# Single and paired replacements in a minibinder against a Pedobacter DUF6876 protein

The target was a DUF6876 domain-containing protein from an unclassified Pedobacter.

Target sequence: MQTYSNLNDHLHQFCGTVNYYKHPLGYHYTDGVQHVASRYGTYWLLADIGAYIRQNPKLKQNYSFISWTLKRCNGKGGVPGDSFTLTAEDGNYNKLFETIIPYSDFPADQLSLCFEAGVLLLPSEH

Starting binder sequence: SEEKEEKKKELKKLQVAMTRLKRLIKLFKGASDEIKKFLLSEIEIYKNELVELKEEVENSPDFDEELIEKIDNALEFVEKLKKELEQ

Predicted structure:
Amino acid sequence: MQTYSNLNDHLHQFCGTVNYYKHPLGYHYTDGVQHVASRYGTYWLLADIGAYIRQNPKLKQNYSFISWTLKRCNGKGGVPGDSFTLTAEDGNYNKLFETIIPYSDFPADQLSLCFEAGVLLLPSEH
Amino acid sequence: SEEKEEKKKELKKLQVAMTRLKRLIKLFKGASDEIKKFLLSEIEIYKNELVELKEEVENSPDFDEELIEKIDNALEFVEKLKKELEQ
Repeated sequence: MQTYSNLNDHLHQFCGTVNYYKHPLGYHYTDGVQHVASRYGTYWLLADIGAYIRQNPKLKQNYSFISWTLKRCNGKGGVPGDSFTLTAEDGNYNKLFETIIPYSDFPADQLSLCFEAGVLLLPSEH
Repeated sequence: SEEKEEKKKELKKLQVAMTRLKRLIKLFKGASDEIKKFLLSEIEIYKNELVELKEEVENSPDFDEELIEKIDNALEFVEKLKKELEQ
């Protein structure tokens, strides 16, 4: 049962941040992102985002704002699978980057994050 | 049996993490010392979790020799990741 179709719908309490946490790949993240990473086991996503930004010229060129969406793929027979797409878009919904995450135990169908000028935050925190 | 299935799921999570690290190492080939240090620290974390998992399986009343072999293969993969990172 998918109690968390879009995880962002359950994160309303994060409407701003008190703390900024430094990621080893050279950016900061908010209280809301820290909560998601620790509670839902997504520190790997923070590492992937940091890595792709550092290695991808299109992402570097859009350092001021990147919208990231993690979305569950359908498995065989149309049932939810264990793979996900990770998509990065600019502020005008143009795709900058997309990759397949072959497996994750992330419990929701979707999670959106914003990367804004070196800070990874929840949309509700913007 | 439920405990055995939970340990198999833990191993799968670690194997996926190792495969992800292999991808990152290839992306960062020739990267700065800071990035290499970060990747090495990630490898060490997962290695330690594999060692702990192996100990738990070895000390379990329902000892699973096949699961031990899979954990040992994952530990061997860790050594390959370290070698690849050092190139």

All structures and outcomes here came from computational prediction, not measurement, and real binding may differ.

## The middle of the binder's first helix

Trial 1 combined Lys12Phe and Lys13Glu in the starting binder, which served as the reference, the best design so far. Binder Lys12 had packed against target Tyr103, while Lys13 lay against target Asp105 and formed a salt bridge with it. If both replacements were made, the prediction ran, binding would probably be compromised. The variant could not be placed reliably on the target. Putting a negative charge beside Asp105 was a plausible cause, but the two changes could not be judged separately.

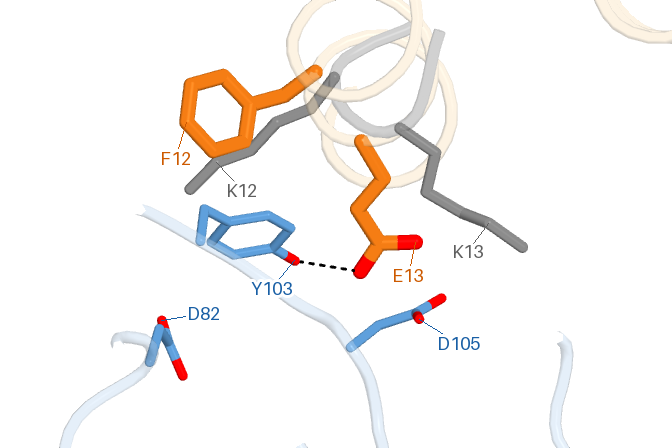
Lys12Phe and Lys13Glu near target Asp82, Tyr103 and Asp105, with old side chains gray, new ones orange and target residues blue. Throughout, dashed lines are the polar contacts of just the one model drawn; a bond that most other predictions lack is treated as absent in the text.

Trial 2 made Arg20Val. The binder's arginine had rested against target Trp44 and Asp48, pairing with the charge of the latter. Were the binder to take on valine, the expected result would be a loss of binding. No dependable pose emerged. Arginine can lay its long side chain along an aromatic ring while its tip meets a carboxylate, and short, uncharged valine probably could do neither.

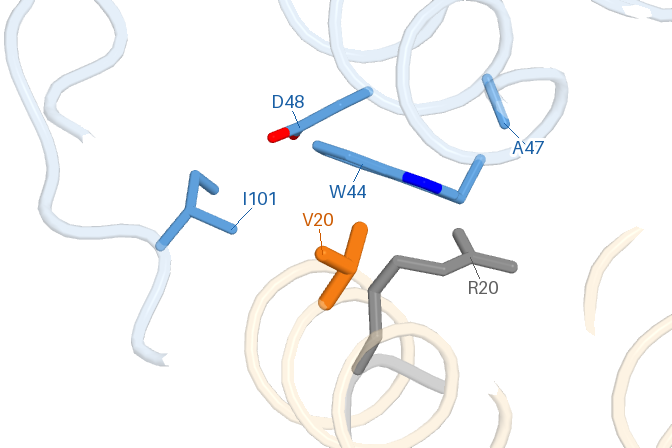
Arg20Val with target Trp44, Ala47, Asp48 and Ile101.

Trial 3 made Lys12Trp alone, removing the lysine that touched target Tyr103. Predicted binding for this variant fell below that of the reference. Its position on the target was uncertain, so no new contacts could be read. An aromatic ring might seem a natural partner for tyrosine, but the large, rigid indole may have been hard to accommodate here.

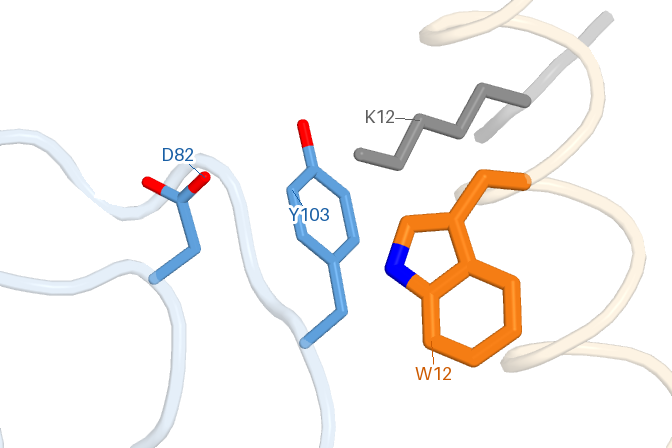
Lys12Trp beside target Asp82 and Tyr103.

Trial 4 made Arg20Tyr, again replacing the binder's contact with target Trp44 and Asp48. With tyrosine in this position, binding would probably be compromised, according to the prediction. The complex had no well-defined arrangement. Tyrosine offered more bulk than valine, along with a hydroxyl, so the shared result suggested that the missing positive charge mattered more than size.

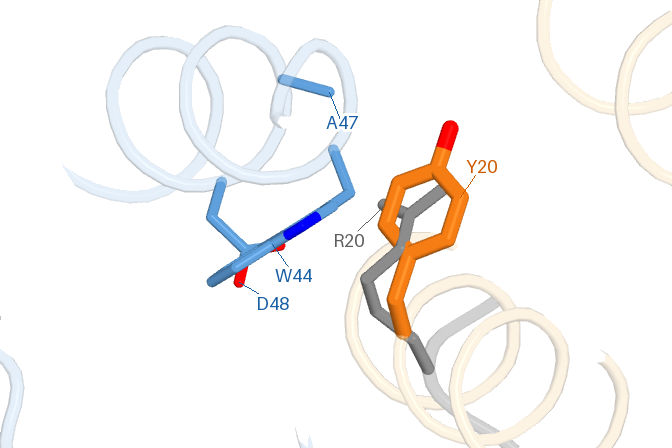
Arg20Tyr with target Trp44, Ala47 and Asp48.

Trial 5 made Val16Ile at another binder position that packed against target Tyr103. Were the binder to carry isoleucine, essentially no change in binding would be expected. Ile16 touched the same tyrosine. Both side chains are branched and nonpolar, and the extra carbon apparently found nothing useful to do. The reference kept its valine.

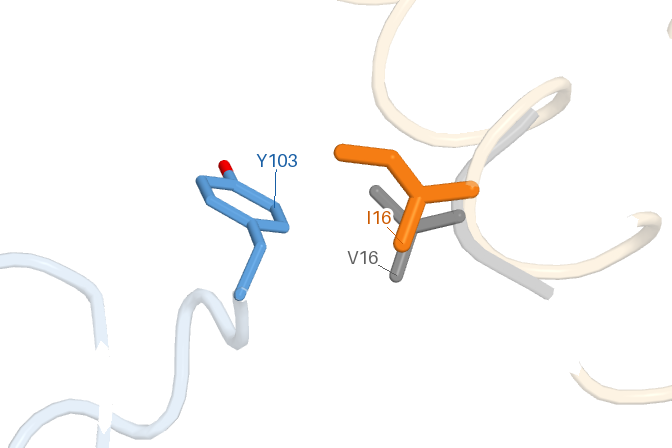
Val16Ile against target Tyr103.

## The face opposite target Leu25 and Tyr52

Trial 6 paired Phe28Trp in the binder's first helix with Phe38Met in its second. Phe28 had lain against target Ala51, Arg54 and Gln55, and Phe38 against His23, Pro24 and Leu25. When binding was modelled for the pair, the result was a loss relative to the reference. No trustworthy pose was found. One ring had grown and the other had given way to a flexible chain, and either change could have spoiled the fit.

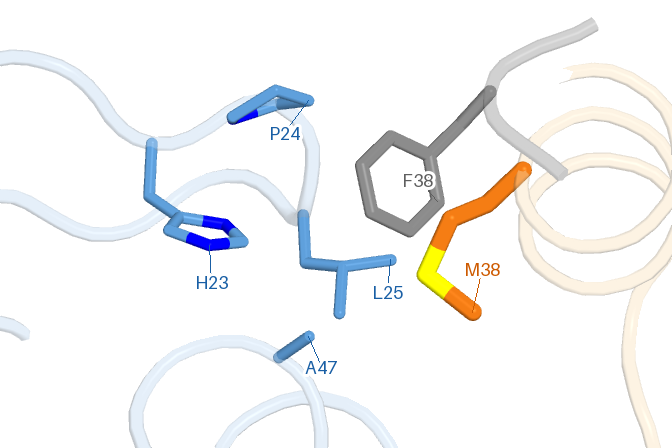
Phe38Met with target His23, Pro24, Leu25 and Ala47.

Trial 7 combined Lys12Trp with Leu24Val. Binder Lys12 had contacted target Tyr103, whereas Leu24 only grazed Asp48 and Ala51. If both were replaced, the computed binding would probably be weaker. The variant again had no settled placement. Because Lys12Trp had already fared poorly by itself, this trial said little about Leu24Val, except that it did not rescue the tryptophan.

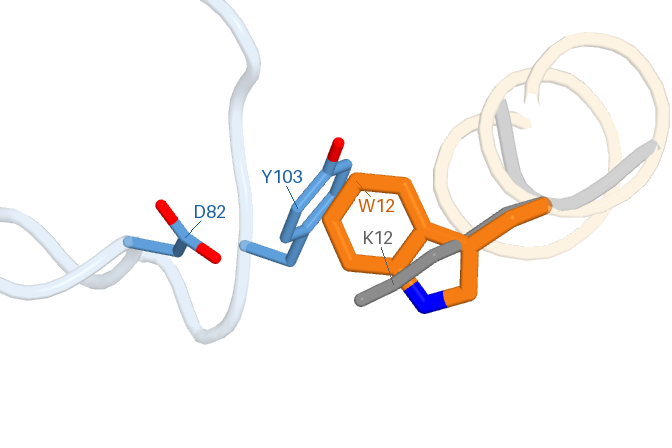
Lys12Trp near target Asp82 and Tyr103, with the variant superimposed on the earlier design's pose.

Trial 8 made Leu27Lys, where the binder's leucine had packed against target Tyr52. Were lysine to take its place, the predicted result would be a loss of binding. The binder could not be docked with any certainty. A likely reason was that a charged group had entered a nonpolar contact, where it would have to shed water without gaining an acidic partner. After this trial the starting binder was still the reference.

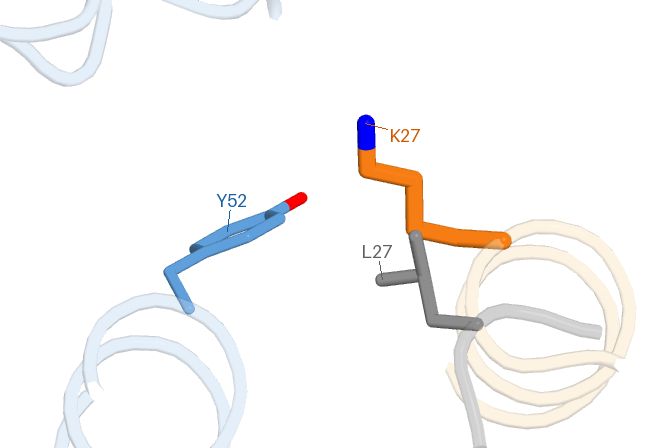
Leu27Lys beside target Tyr52.

## The binder's N-terminal region and the Asp82 side

Trial 9 made Glu2Tyr at the beginning of the first helix, where the glutamate had no lasting contact with the target. Modelled binding showed a large gain over the reference. Tyr2 made no lasting contact either, but the binder shifted its pose. Binder Lys12 now packed against target Asp82 and formed a salt bridge with it, and Gln15 hydrogen-bonded to Tyr103. Meanwhile Lys13 lost its salt bridge to target Asp105, and Phe28 left Ala51 and Arg54. The contacts did not explain how so remote a replacement moved the binder. Glu2Tyr was carried forward in the new reference.

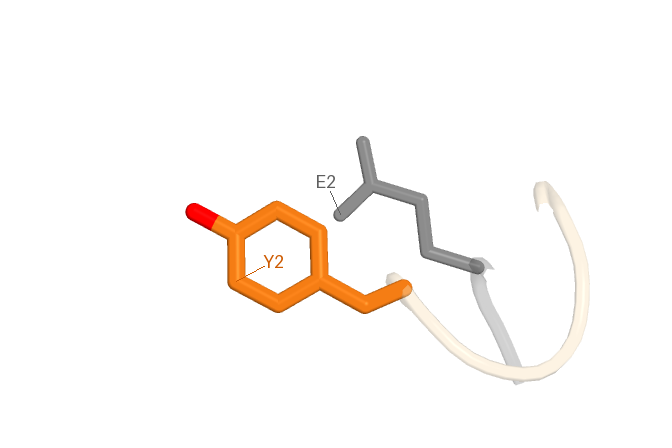
Glu2Tyr, with the earlier binder superimposed on the new pose and no target residue near enough to show.

Trial 10 combined Lys12Phe with Ser60Met. In the new reference, binder Lys12 lay against target Asp82 in a salt bridge, while Ser60 sat in a loop without a persistent target contact. If both replacements were made, binding would probably be improved, the prediction indicated. Phe12 packed against target Asp82, Tyr103 and Asp105, and Met60 stayed out of the interface. Broader packing may have outweighed the lost charge pair, although neither replacement was isolated. Phe12 had fared differently in trial 1, but there it came with Glu13 and before the shift in pose. Both replacements joined the reference.

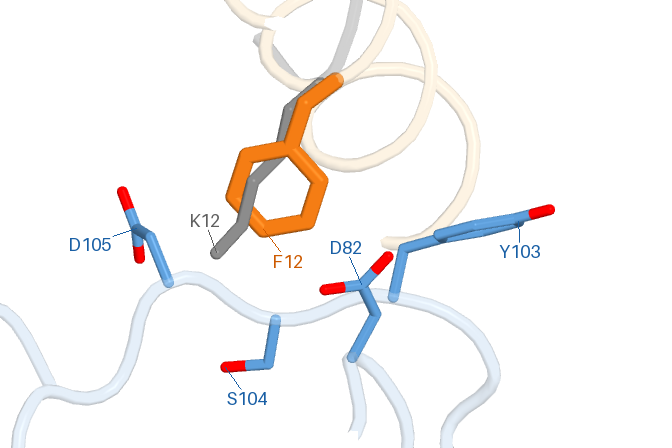
Lys12Phe among target Asp82, Tyr103, Ser104 and Asp105.

## The first helix opposite target Gln55 and Pro102

Trial 11 made Lys26His. The binder's lysine had packed against target Tyr52 and shared a backbone hydrogen bond with Gln55. Were the binder to take on histidine, binding would be expected to stay about the same. His26 kept the hydrogen bond and gave up the tyrosine contact. A bond through the backbone need not depend on the side chain, and the Tyr52 contact seemed to contribute little. Lys26 was retained.

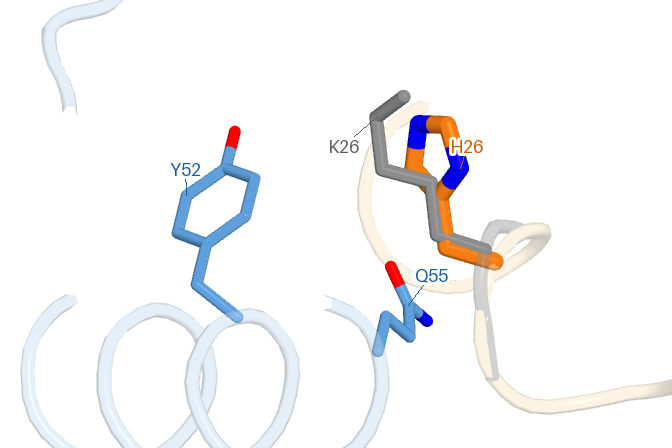
Lys26His with target Tyr52 and Gln55.

Trial 12 made Thr19Lys, replacing a binder threonine that rested on target Pro102. The computed result for binding was a large loss relative to the reference. Lys19 found no stable partner, and the pose moved. Binder Phe12 lost target Asp82 and Asp105, and Gln15 came away from Tyr103. Lys13 now touched Tyr103 and paired with Asp105, and Val16 met Pro102, evidently without making up the difference. A long, charged side chain probably did not fit where the helix approached this target loop.

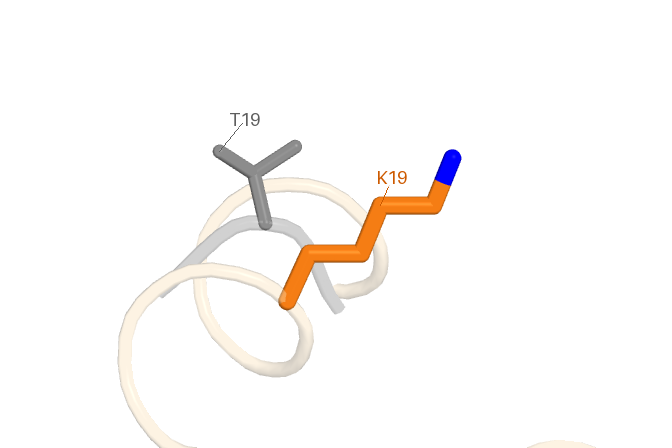
Thr19Lys, with the earlier binder superimposed on the new pose and no target residue within drawing range.

Trial 13 made Thr19Ser, at the same contact with target Pro102. With serine there, the prediction was that binding would be improved. Ser19 packed against target Tyr103, while binder Phe12 added a contact with Ser104 and Arg23 added one with Ile101. Arg23 lost its hydrogen bond to target Tyr52, and Lys26 stopped packing on that residue. Removing a methyl group may have let the helix settle closer to the loop, a reading that also fitted the result with lysine. Thr19Ser became part of the reference.

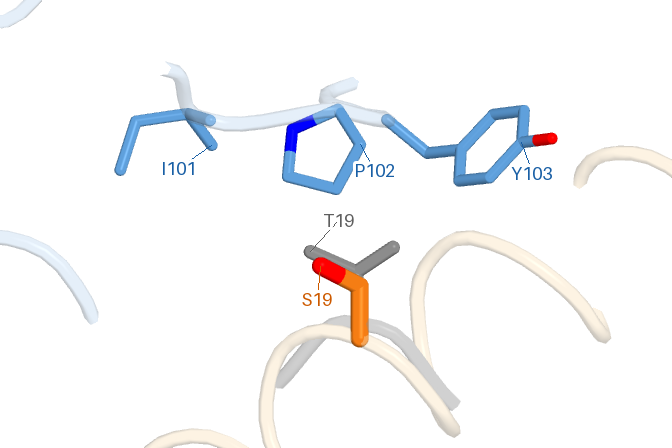
Thr19Ser with target Ile101, Pro102 and Tyr103.

## Positions across the binder's helices

Trial 14 paired Glu55Ser in the binder's second helix with Lys82Ile in its third. Neither original residue was in regular contact with the target. Were the binder to adopt both, the modelled result would be no real change in binding. The new side chains also stayed clear of the target, which probably explained the indifference. Neither was carried forward.

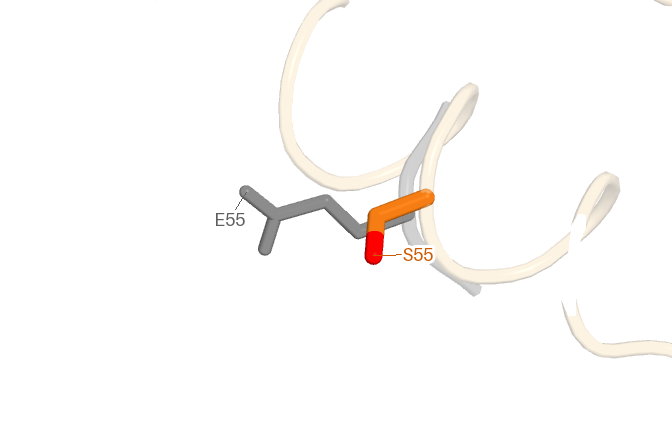
Glu55Ser, with no target residue close enough to appear.

Trial 15 made Asn48Asp in the binder's second helix, at a position with no sustained target contact. Predicted binding dropped far below that of the reference. The new aspartate did not engage the target, yet the pose shifted. Binder Phe12 lost target Asp82, Ser104 and Asp105, while Lys13 moved against Tyr103 and Asp105 and formed a salt bridge with the latter. The added negative charge might have acted at a distance on this aspartate-bearing surface, but no direct contact accounted for the effect. As in trial 12, the return of the Lys13 salt bridge accompanied a poorer design.

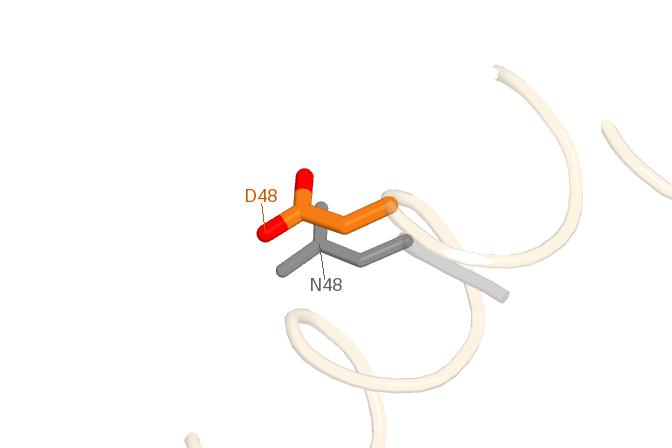
Asn48Asp in the binder, with no target residue near enough to draw.

Trial 16 made Arg20Ile. In this reference, binder Arg20 still packed against target Trp44, but its salt bridge was with Asp105. If isoleucine were substituted, binding would probably be severely compromised, by this prediction. No credible pose remained. Valine, tyrosine and isoleucine had all done worse than arginine, which suggested that this position needed a long, positive side chain whichever aspartate it faced.

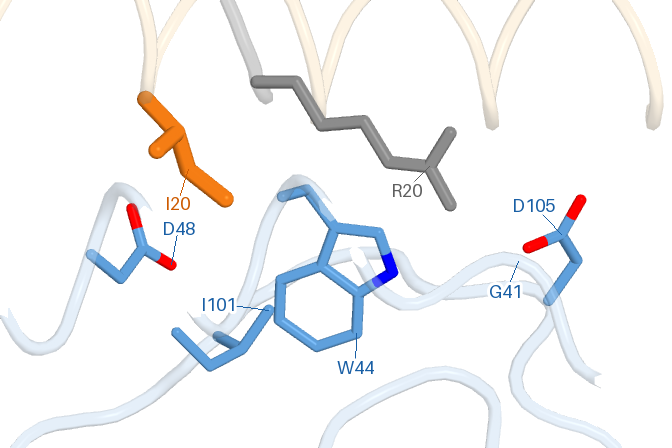
Arg20Ile with target Gly41, Trp44, Asp48, Ile101 and Asp105, the variant superimposed on the earlier design's pose.

Trial 17 made Lys37Ala in the binder's second helix, where the lysine had no consistent target partner. Were it trimmed to alanine, binding would be expected to remain much as before. Ala37 likewise stayed off the target. Alanine suits a helix, and there was apparently no interaction to lose. The reference was unchanged.

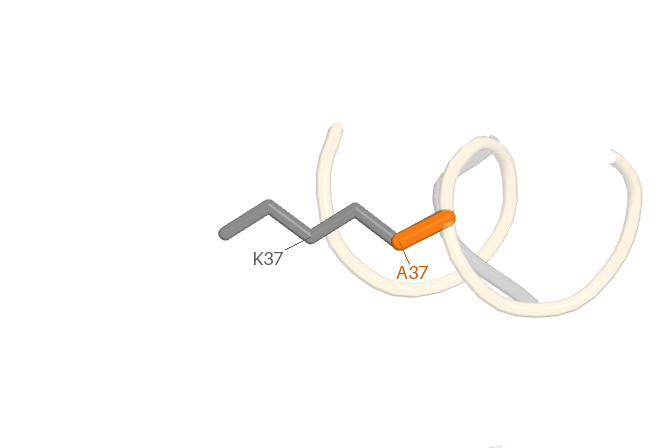
Lys37Ala, with no target residue in range.

Trial 18 made Ser41Asn, a turn further along the same helix and also without a steady contact. Computed binding for this variant was on a par with the reference. Asn41 picked up no lasting interaction, so exchanging one neutral polar side chain for another probably mattered little. Ser41 stayed.

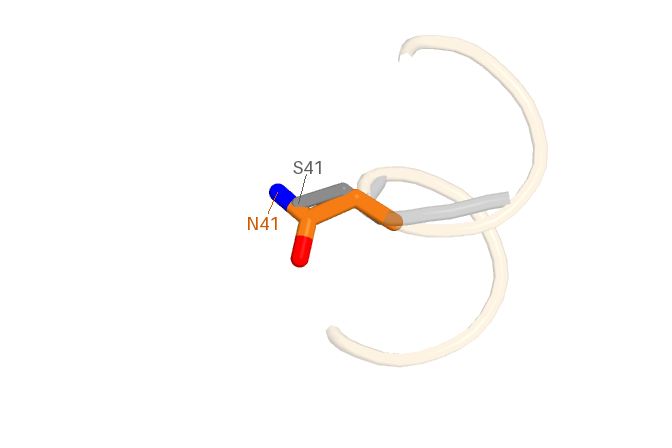
Ser41Asn, with no target residue close enough to show.

Trial 19 combined Phe12Lys with Gln15Asn. Binder Phe12 had packed against target Asp82, Tyr103, Ser104 and Asp105, and Gln15 against Tyr103. If both replacements were made, the predicted binding would be much weaker. Lys12 recovered its packing and salt bridge with Asp82 but did not reach the Tyr103 loop, while Asn15 still touched Tyr103. Loss of the ring's broad contact was the likelier cause and agreed with trial 10, though the shorter side chain at position 15 could have contributed. Neither replacement was kept.

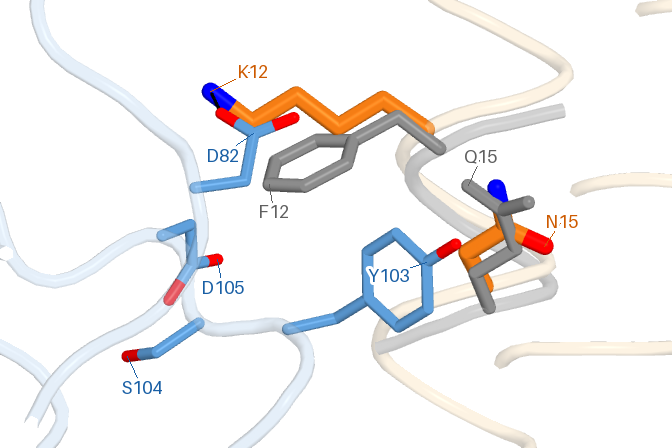
Phe12Lys and Gln15Asn with target Asp82, Tyr103, Ser104 and Asp105.

## The complete interface

The best design overall was the reference established in trial 13, carrying Glu2Tyr, Lys12Phe, Thr19Ser and Ser60Met. It was predicted to bind far better than the starting binder, and its interface was modelled with confidence.

Final binder sequence: SYEKEEKKKELFKLQVAMSRLKRLIKLFKGASDEIKKFLLSEIEIYKNELVELKEEVENMPDFDEELIEKIDNALEFVEKLKKELEQ

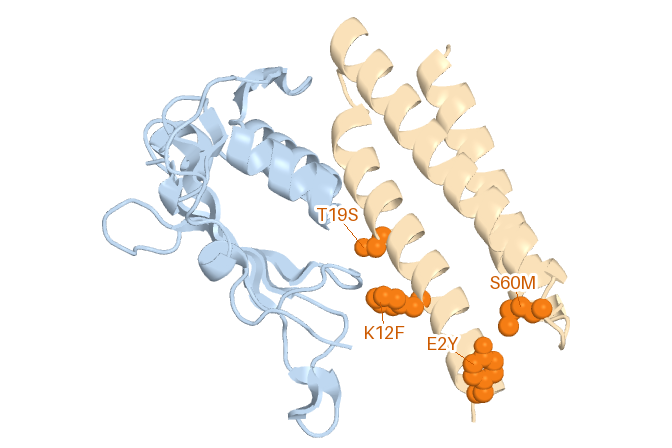
The whole final complex, with the target pale blue, the binder pale orange and side chains that differ from the start as orange spheres.

The predictions favored a first helix seated closely against the target loop around Tyr103. Binder Phe12, Gln15, Val16 and Ser19 all packed on that tyrosine, with Phe12 extending to Asp82, Ser104 and Asp105. The preferred choices were phenylalanine at position 12, though it was only tried alongside other changes, a compact nonpolar residue at 16, and a very small side chain at 19.

Further along, the models favored positive side chains facing the target's aspartates. Binder Arg20 lay on Trp44 and paired with Asp105, and every replacement for it did worse. Arg23, which was never varied, packed against Ile101 and paired with Asp48. Position 26 supplied a backbone hydrogen bond to target Gln55 and accepted lysine or histidine. Nonpolar binder residues Leu27, Ile35 and Phe38 gathered around target Leu25, with Leu27 also meeting Ala51 and Phe38 covering His23 and Pro24. Binder Glu34 added a salt bridge to target Lys22.

The predictions argued against an uncharged residue at binder position 20, lysine at 19 or 27, aspartate at 48 and, at least in the starting design, tryptophan at 12. Most changes away from the contact surface made little difference, but Glu2Tyr and Asn48Asp each moved the pose, with large and opposite effects. The predictions therefore favored keeping Tyr2 and Asn48, even though neither held a steady contact with the target.